Scientist: The target is a DUF4440 domain-containing protein from Bacteroidota, with this sequence: MKKLPFFLLLALVMGNCQPAPQTSEKETMEKAEQEIRQAEEAFAAMAGREGVPAAFIAFAADSAVLNRNNRIIKGKAAIRDYFAQSTLKNVSLQWAPEFVEASASGDMGYTYGPFRFSAVDTAGQKIEAEGLFHTVWKKQPDGQWKFVYD

The starting minibinder is: ELARMRRILGVLQRLVAEVRRLLPGSNVAPKFLADIEKVLGQFKQKIADFKAANPKDPGERAAMAKDVLFTGRSVARMIEAFHYE

Co-folded model of the target and the binder:
Amino acid sequence: MKKLPFFLLLALVMGNCQPAPQTSEKETMEKAEQEIRQAEEAFAAMAGREGVPAAFIAFAADSAVLNRNNRIIKGKAAIRDYFAQSTLKNVSLQWAPEFVEASASGDMGYTYGPFRFSAVDTAGQKIEAEGLFHTVWKKQPDGQWKFVYD
Amino acid sequence: ELARMRRILGVLQRLVAEVRRLLPGSNVAPKFLADIEKVLGQFKQKIADFKAANPKDPGERAAMAKDVLFTGRSVARMIEAFHYE
Repeated sequence: MKKLPFFLLLALVMGNCQPAPQTSEKETMEKAEQEIRQAEEAFAAMAGREGVPAAFIAFAADSAVLNRNNRIIKGKAAIRDYFAQSTLKNVSLQWAPEFVEASASGDMGYTYGPFRFSAVDTAGQKIEAEGLFHTVWKKQPDGQWKFVYD
Repeated sequence: ELARMRRILGVLQRLVAEVRRLLPGSNVAPKFLADIEKVLGQFKQKIADFKAANPKDPGERAAMAKDVLFTGRSVARMIEAFHYE
């Protein structure tokens, strides 16, 4: 008849150590942050070259969501229809990320920064606005970054 | 003409009130609402000027009405721009 050692019971309680971020985890996050920044910059550059609707469709994930003043637009087809309804002319939307942060897994992250908008109505009157964007990015199965929330 | 202008003004006033309600939660800076409200005020003033002038010449009347409605369309396009981004 042998009693269990008291030490064995204490060993179960001491197993709550939180691992510090590993060098490979830090490298994964830093790589993803660089890739997301590059994706955001490519998205903005395409909007300048090919127009805002084409850029949004190209960089949207299949399940992407736009939030436009509490109107939720879900999926690439709905996003396409949303932009097709616009009557604005000579639209310019310019932005850059001031902030990028990626998940430890390196497959998701978010950005925010300033944007500048301009357009001309059908009568030639200038419309100008500015604000702050916030974009959530997710790495797709093919390795490309697409936004999932804008 | 005047009745149409007033109907358009009423619609645009309601839409601008909605923009005002949405602004605090939007990505758009507050200055843009001030810009919209300024052009809405110009539209309202142009309707009043059209009524007061009451031009009798058909060509002059049509030209003045076109300018009034042009300003109204500018407000509508600014509201669209608020929702674009």

None of these binders has been made or tested, so all structures and binding effects are predictions.

Would you keep the binder variant S26D/V28R or drop it?

Colleague: Drop it; predicted binding suffers greatly. In the starting binder's loop, S26 grazes target N69, and V28 grazes target A129 and E130. The variant has no reliable placement on the target. Two new charges may disturb this loop, but their effects can't be separated.

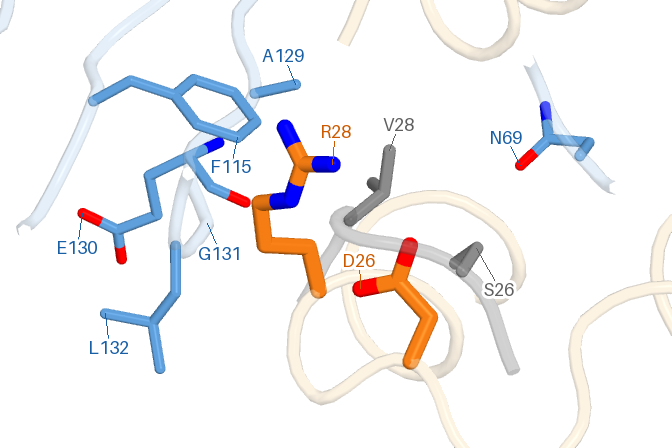
S26D/V28R is laid onto the earlier pose near target N69, A129 and E130, with old side chains gray, new ones orange and target residues blue. These views use one predicted model apiece and draw its polar contacts as dashes; the description keeps to bonds found in a majority of the models.

Scientist: Is the effect of Y84M on affinity positive, negative, or null?

Colleague: Strongly negative, by prediction. Binder Y84, on helix 3, nestles among target V52, F83, S86, L88, V91 and F117, while its backbone hydrogen-bonds to target R68. With methionine, the binding arrangement becomes uncertain. A slim, flexible chain probably can't fill this largely hydrophobic pocket as tyrosine does.

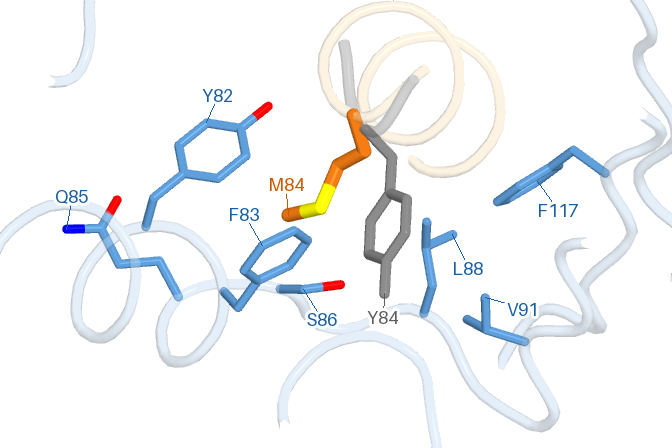
Y84M is overlaid on the earlier pose among target F83, L88, V91 and F117.

Scientist: Does the A81F variant hold on to the target more tightly?

Colleague: Seemingly not; its modelled grip loosens sharply. Binder A81, on helix 3, rests its methyl group against target F117. No trustworthy complex emerges with phenylalanine, whose ring may be too large for the space between helix and target.

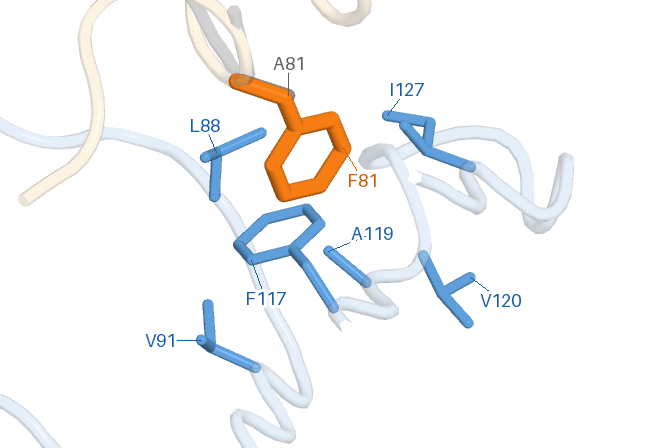
A81F is set on the earlier pose beside target L88, F117 and I127.

Scientist: If E80N were adopted, would it be worth keeping?

Colleague: No, predicted binding declines steeply. Binder E80, on helix 3, hydrogen-bonds to target S86 and T87, including the T87 backbone, and lies against S86 and L88. The variant can't be placed with confidence. Asparagine is shorter and neutral, so it may lack the reach or charge that this target loop favors.

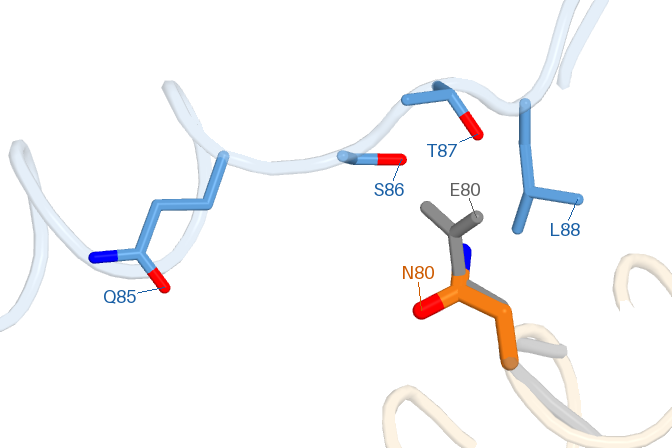
E80N is superimposed on the earlier pose beside target S86, T87 and L88.

Scientist: Say N27H/A29E goes into the binder. Gain, loss, or no real change?

Colleague: A large predicted loss. These loop residues form backbone-to-backbone hydrogen bonds with a target strand, N27 with L132 and A29 with E130. Each also leans on its partner, and N27 on target F115. The variant's position is unresolved. Larger side chains might upset the pairing, and glutamate might repel target E130, but this step isolates neither replacement.

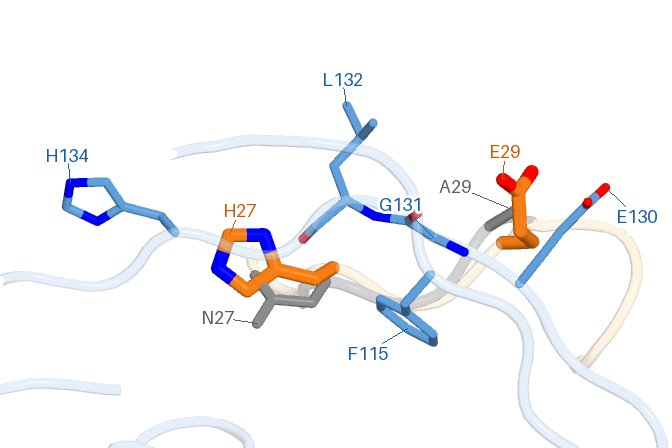
N27H/A29E is laid onto the earlier pose near target F115, E130 and L132.

Scientist: Does V28I/Y84F improve binding?

Colleague: No, it makes computed binding much worse. Isoleucine enlarges binder V28, which only brushes the target, and phenylalanine removes the hydroxyl from binder Y84 in its pocket. Both look conservative, yet no dependable pose results. The old contacts don't explain so large a loss, and either replacement could be responsible.

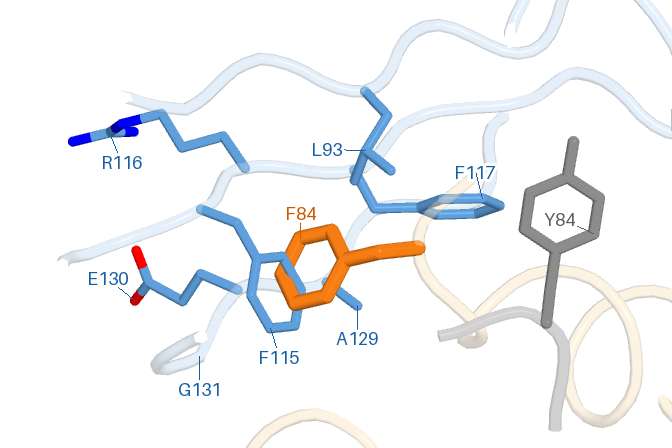
Y84F is overlaid on the earlier pose, with target L93, F115, F117 and A129 drawn.

Scientist: Would you keep or drop F70W/H83Y?

Colleague: Drop it; binding is expected to suffer badly. On binder helix 3, F70 touches target A123, while H83 hydrogen-bonds to target N69 and, through its backbone, to target Y82. Where the variant sits is unclear. Tyrosine may forfeit the N69 bond, or tryptophan may crowd the target loop around A123.

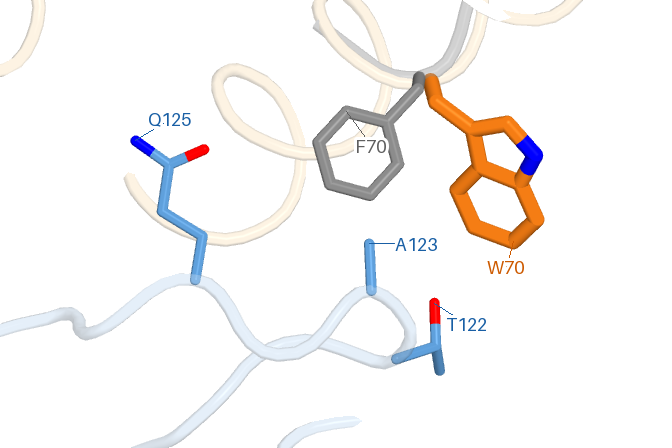
F70W is set on the earlier pose near target T122, A123 and Q125.

Scientist: Is F82Q positive, negative, or null for affinity?

Colleague: Very negative in the prediction. Binder F82, on helix 3, lies against target N69 and hydrogen-bonds to it through the backbone. Glutamine could in principle keep that bond, yet the variant finds no convincing fit. The ring may matter for packing, or for holding the binder's own shape.

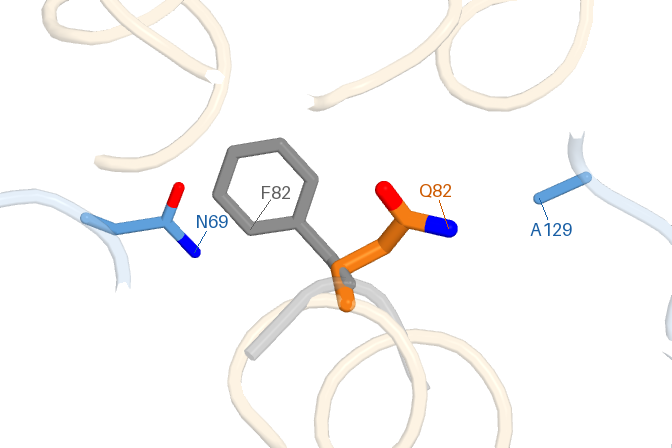
F82Q is superimposed on the earlier pose with target N69 and A129.

Scientist: Does E80H give a tighter hold?

Colleague: Seemingly not; the predicted grip is far looser. The complex is too uncertain to show whether any of binder E80's hydrogen bonds to target S86 and T87 survive. Histidine and asparagine can both hydrogen-bond, so their shared result suggests that glutamate's particular shape or charge matters here.

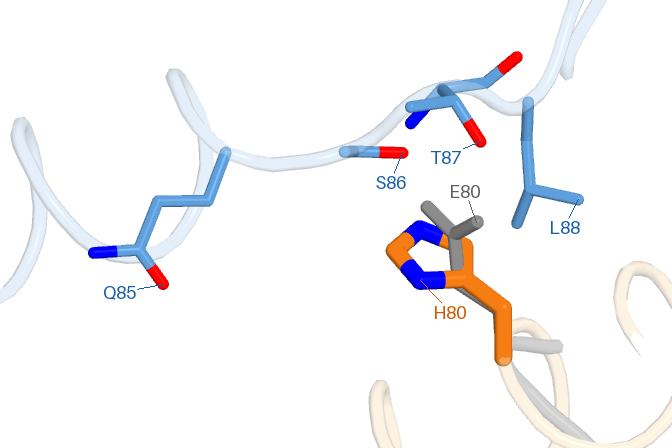
E80H is laid onto the earlier pose beside target S86, T87 and L88.

Scientist: Would N27Y/Y84E be worth adopting?

Colleague: No, modelled binding falls heavily. A bulky ring replaces binder N27 beside target F115 and L132, and a carboxylate replaces binder Y84 in its mostly nonpolar pocket. No clear binding mode remains. Burying a charge is probably costly, though the loop replacement may contribute too.

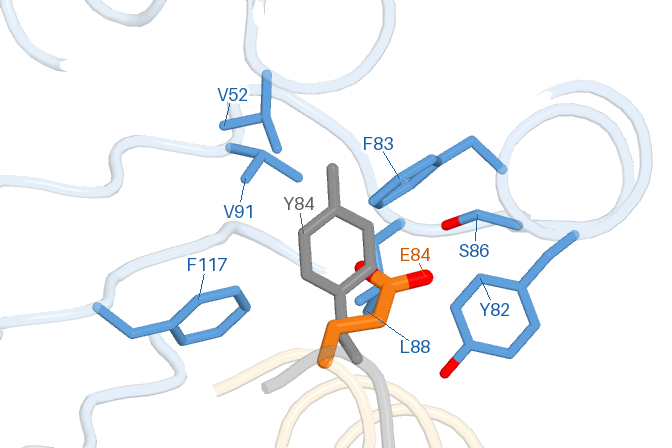
Y84E is overlaid on the earlier pose among target V52, F83, L88, V91 and F117.

Scientist: Suppose the binder carries N27L alone. Gain, loss, or no real change?

Colleague: A large loss, as computed. Leucine might seem suited to target F115 and L132, but the variant has no well-defined place on the target. Asparagine adopts backbone conformations that most residues find less favorable, so it may shape the binder loop for pairing with L132. That would also fit the variants containing histidine or tyrosine here.

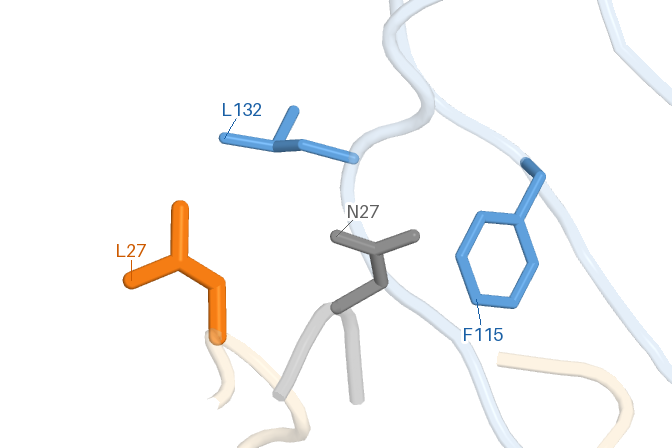
N27L is set on the earlier pose next to target F115 and L132.

Scientist: Does R77L improve binding to the target?

Colleague: No, predicted binding is far worse, and the starting design remains the incumbent. Binder R77, on helix 3, hydrogen-bonds to target T87 and lies along target L88 and D121. The variant's contacts can't be assigned reliably, but leucine's side chain is shorter and can't hydrogen-bond, which plausibly explains the loss.

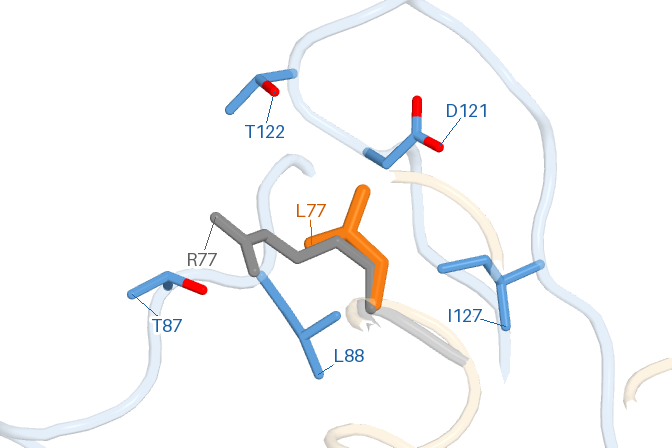
R77L is superimposed on the earlier pose near target T87, L88 and D121.

Scientist: Would you keep S74R or drop it?

Colleague: Keep it; predicted binding improves, and this becomes the incumbent. Binder S74, on helix 3, hydrogen-bonds to target D121 and Q125. Arginine instead forms a salt bridge with D121, rests against Q125 and hydrogen-bonds to the backbone of target K126. Its positive charge and longer reach probably account for the gain.

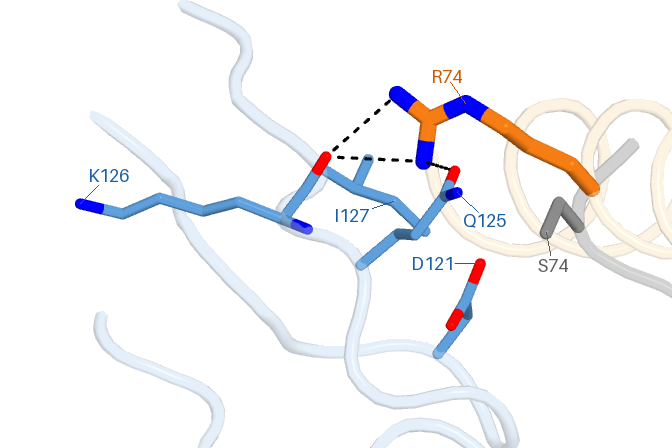
S74R is shown with target D121, Q125, K126 and I127.

Scientist: On top of S74R, is the effect of E85L positive, negative, or null?

Colleague: Strongly positive, by prediction, so the incumbent now carries S74R/E85L. Before this step, E85 at the binder's tail lies against target L93 and F115. Leucine contacts target F115 and F117 instead. Elsewhere, binder A81 gains contact with target L88, and binder N27 loses its packing against target L132. A nonpolar side chain likely suits this hydrophobic patch better than a charge that prefers water.

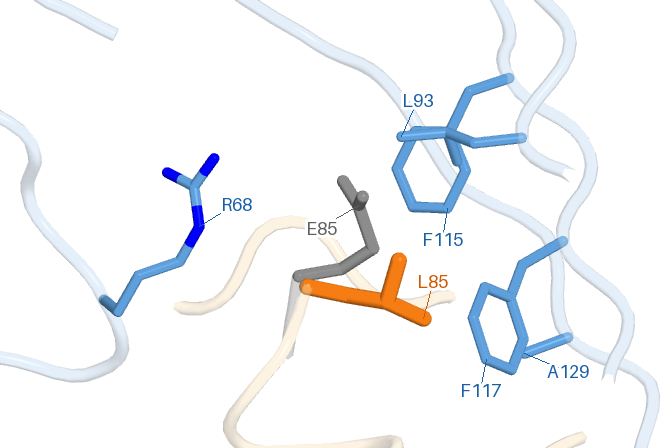
E85L is shown with target R68, L93, F115 and F117.

Scientist: Does adding L15E/F70T make the binder hold on more tightly?

Colleague: Seemingly yes; the modelled grip tightens, and both replacements join the incumbent. Binder position 15, on helix 1, has no consistent target contact before or after. Binder F70 by now only skims target T122, and threonine only skims target A123. The contacts don't explain the gain, and neither replacement can be credited alone.

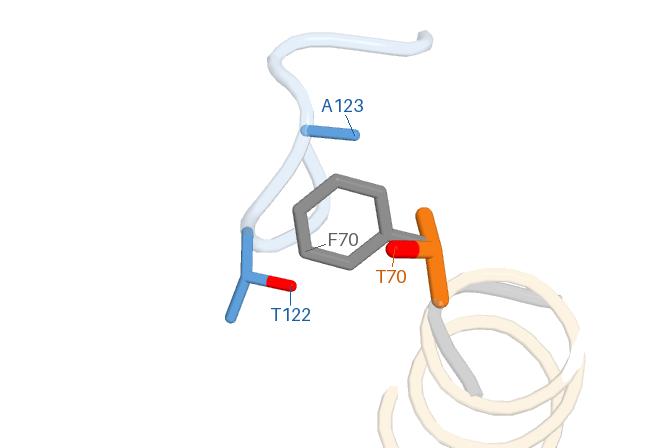
F70T is shown near target T122 and A123.

Scientist: If L22V were adopted, would it be worth keeping?

Colleague: Not especially; predicted binding barely changes, so the incumbent keeps leucine. Binder L22, on helix 1, sits against target N69, and valine does too. Either aliphatic side chain appears sufficient for that contact.

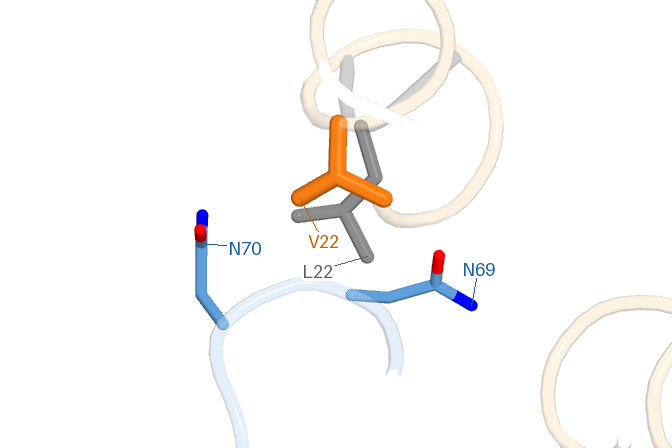
L22V is shown beside target N69 and N70.

Scientist: Say F32E goes into the incumbent. Gain, loss, or no real change?

Colleague: A large predicted loss, so F32 stays. On binder helix 2, its ring covers target strand residues I127, E128 and A129. Glutamate keeps only A129 of these and hydrogen-bonds to the backbone of target E130, close to that residue's negative charge. Binder K31 gains a salt bridge to E130 and binder R77 meets target I127, while binder A81 loses target L88. Lost packing and charge repulsion probably outweigh the new contacts.

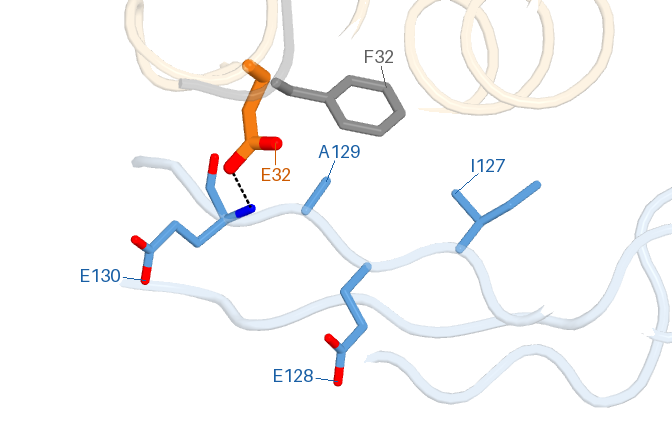
F32E is shown against target I127, E128, A129 and E130.

Scientist: Which design comes out best overall?

Colleague: The L15E/F70T/S74R/E85L variant, which has a confidently modelled interface and is predicted to bind far better than the start. Its sequence is: ELARMRRILGVLQREVAEVRRLLPGSNVAPKFLADIEKVLGQFKQKIADFKAANPKDPGERAAMAKDVLTTGRRVARMIEAFHYL

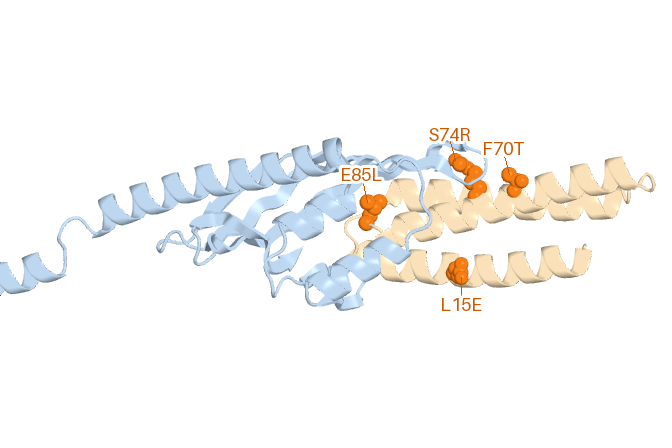
The whole final complex has the target in pale blue and the binder in pale orange, with the side chains of L15E/F70T/S74R/E85L as orange spheres.

Scientist: What does this target want from a binder?

Colleague: The predictions favor a helix that presents well-fitted hydrophobic side chains bordered by polar ones. On the binder, that means tyrosine at 84 for the pocket around target F83, V91 and F117, a small alanine at 81, and leucine at 85 against target F115 and F117. Alongside, they favor binder E80 and R77 for hydrogen bonds to the target loop at S86 and T87, binder R74 opposite target D121, and binder F82 beside target N69.

Along the target strand from I127 to L132, they favor an aromatic ring at binder 32 and a loop that pairs backbone to backbone through N27 and A29. Binder 22 tolerates leucine or valine, while E15 and T70 are favored as a pair for no evident reason.

The predictions argue against bulk at binder 81, giving up the rings at 32, 82 or 84, and acidic side chains at 32 or 85. They also disfavor asparagine or histidine at 80, and leucine at 27 or 77, even though hydrophobic target residues lie nearby.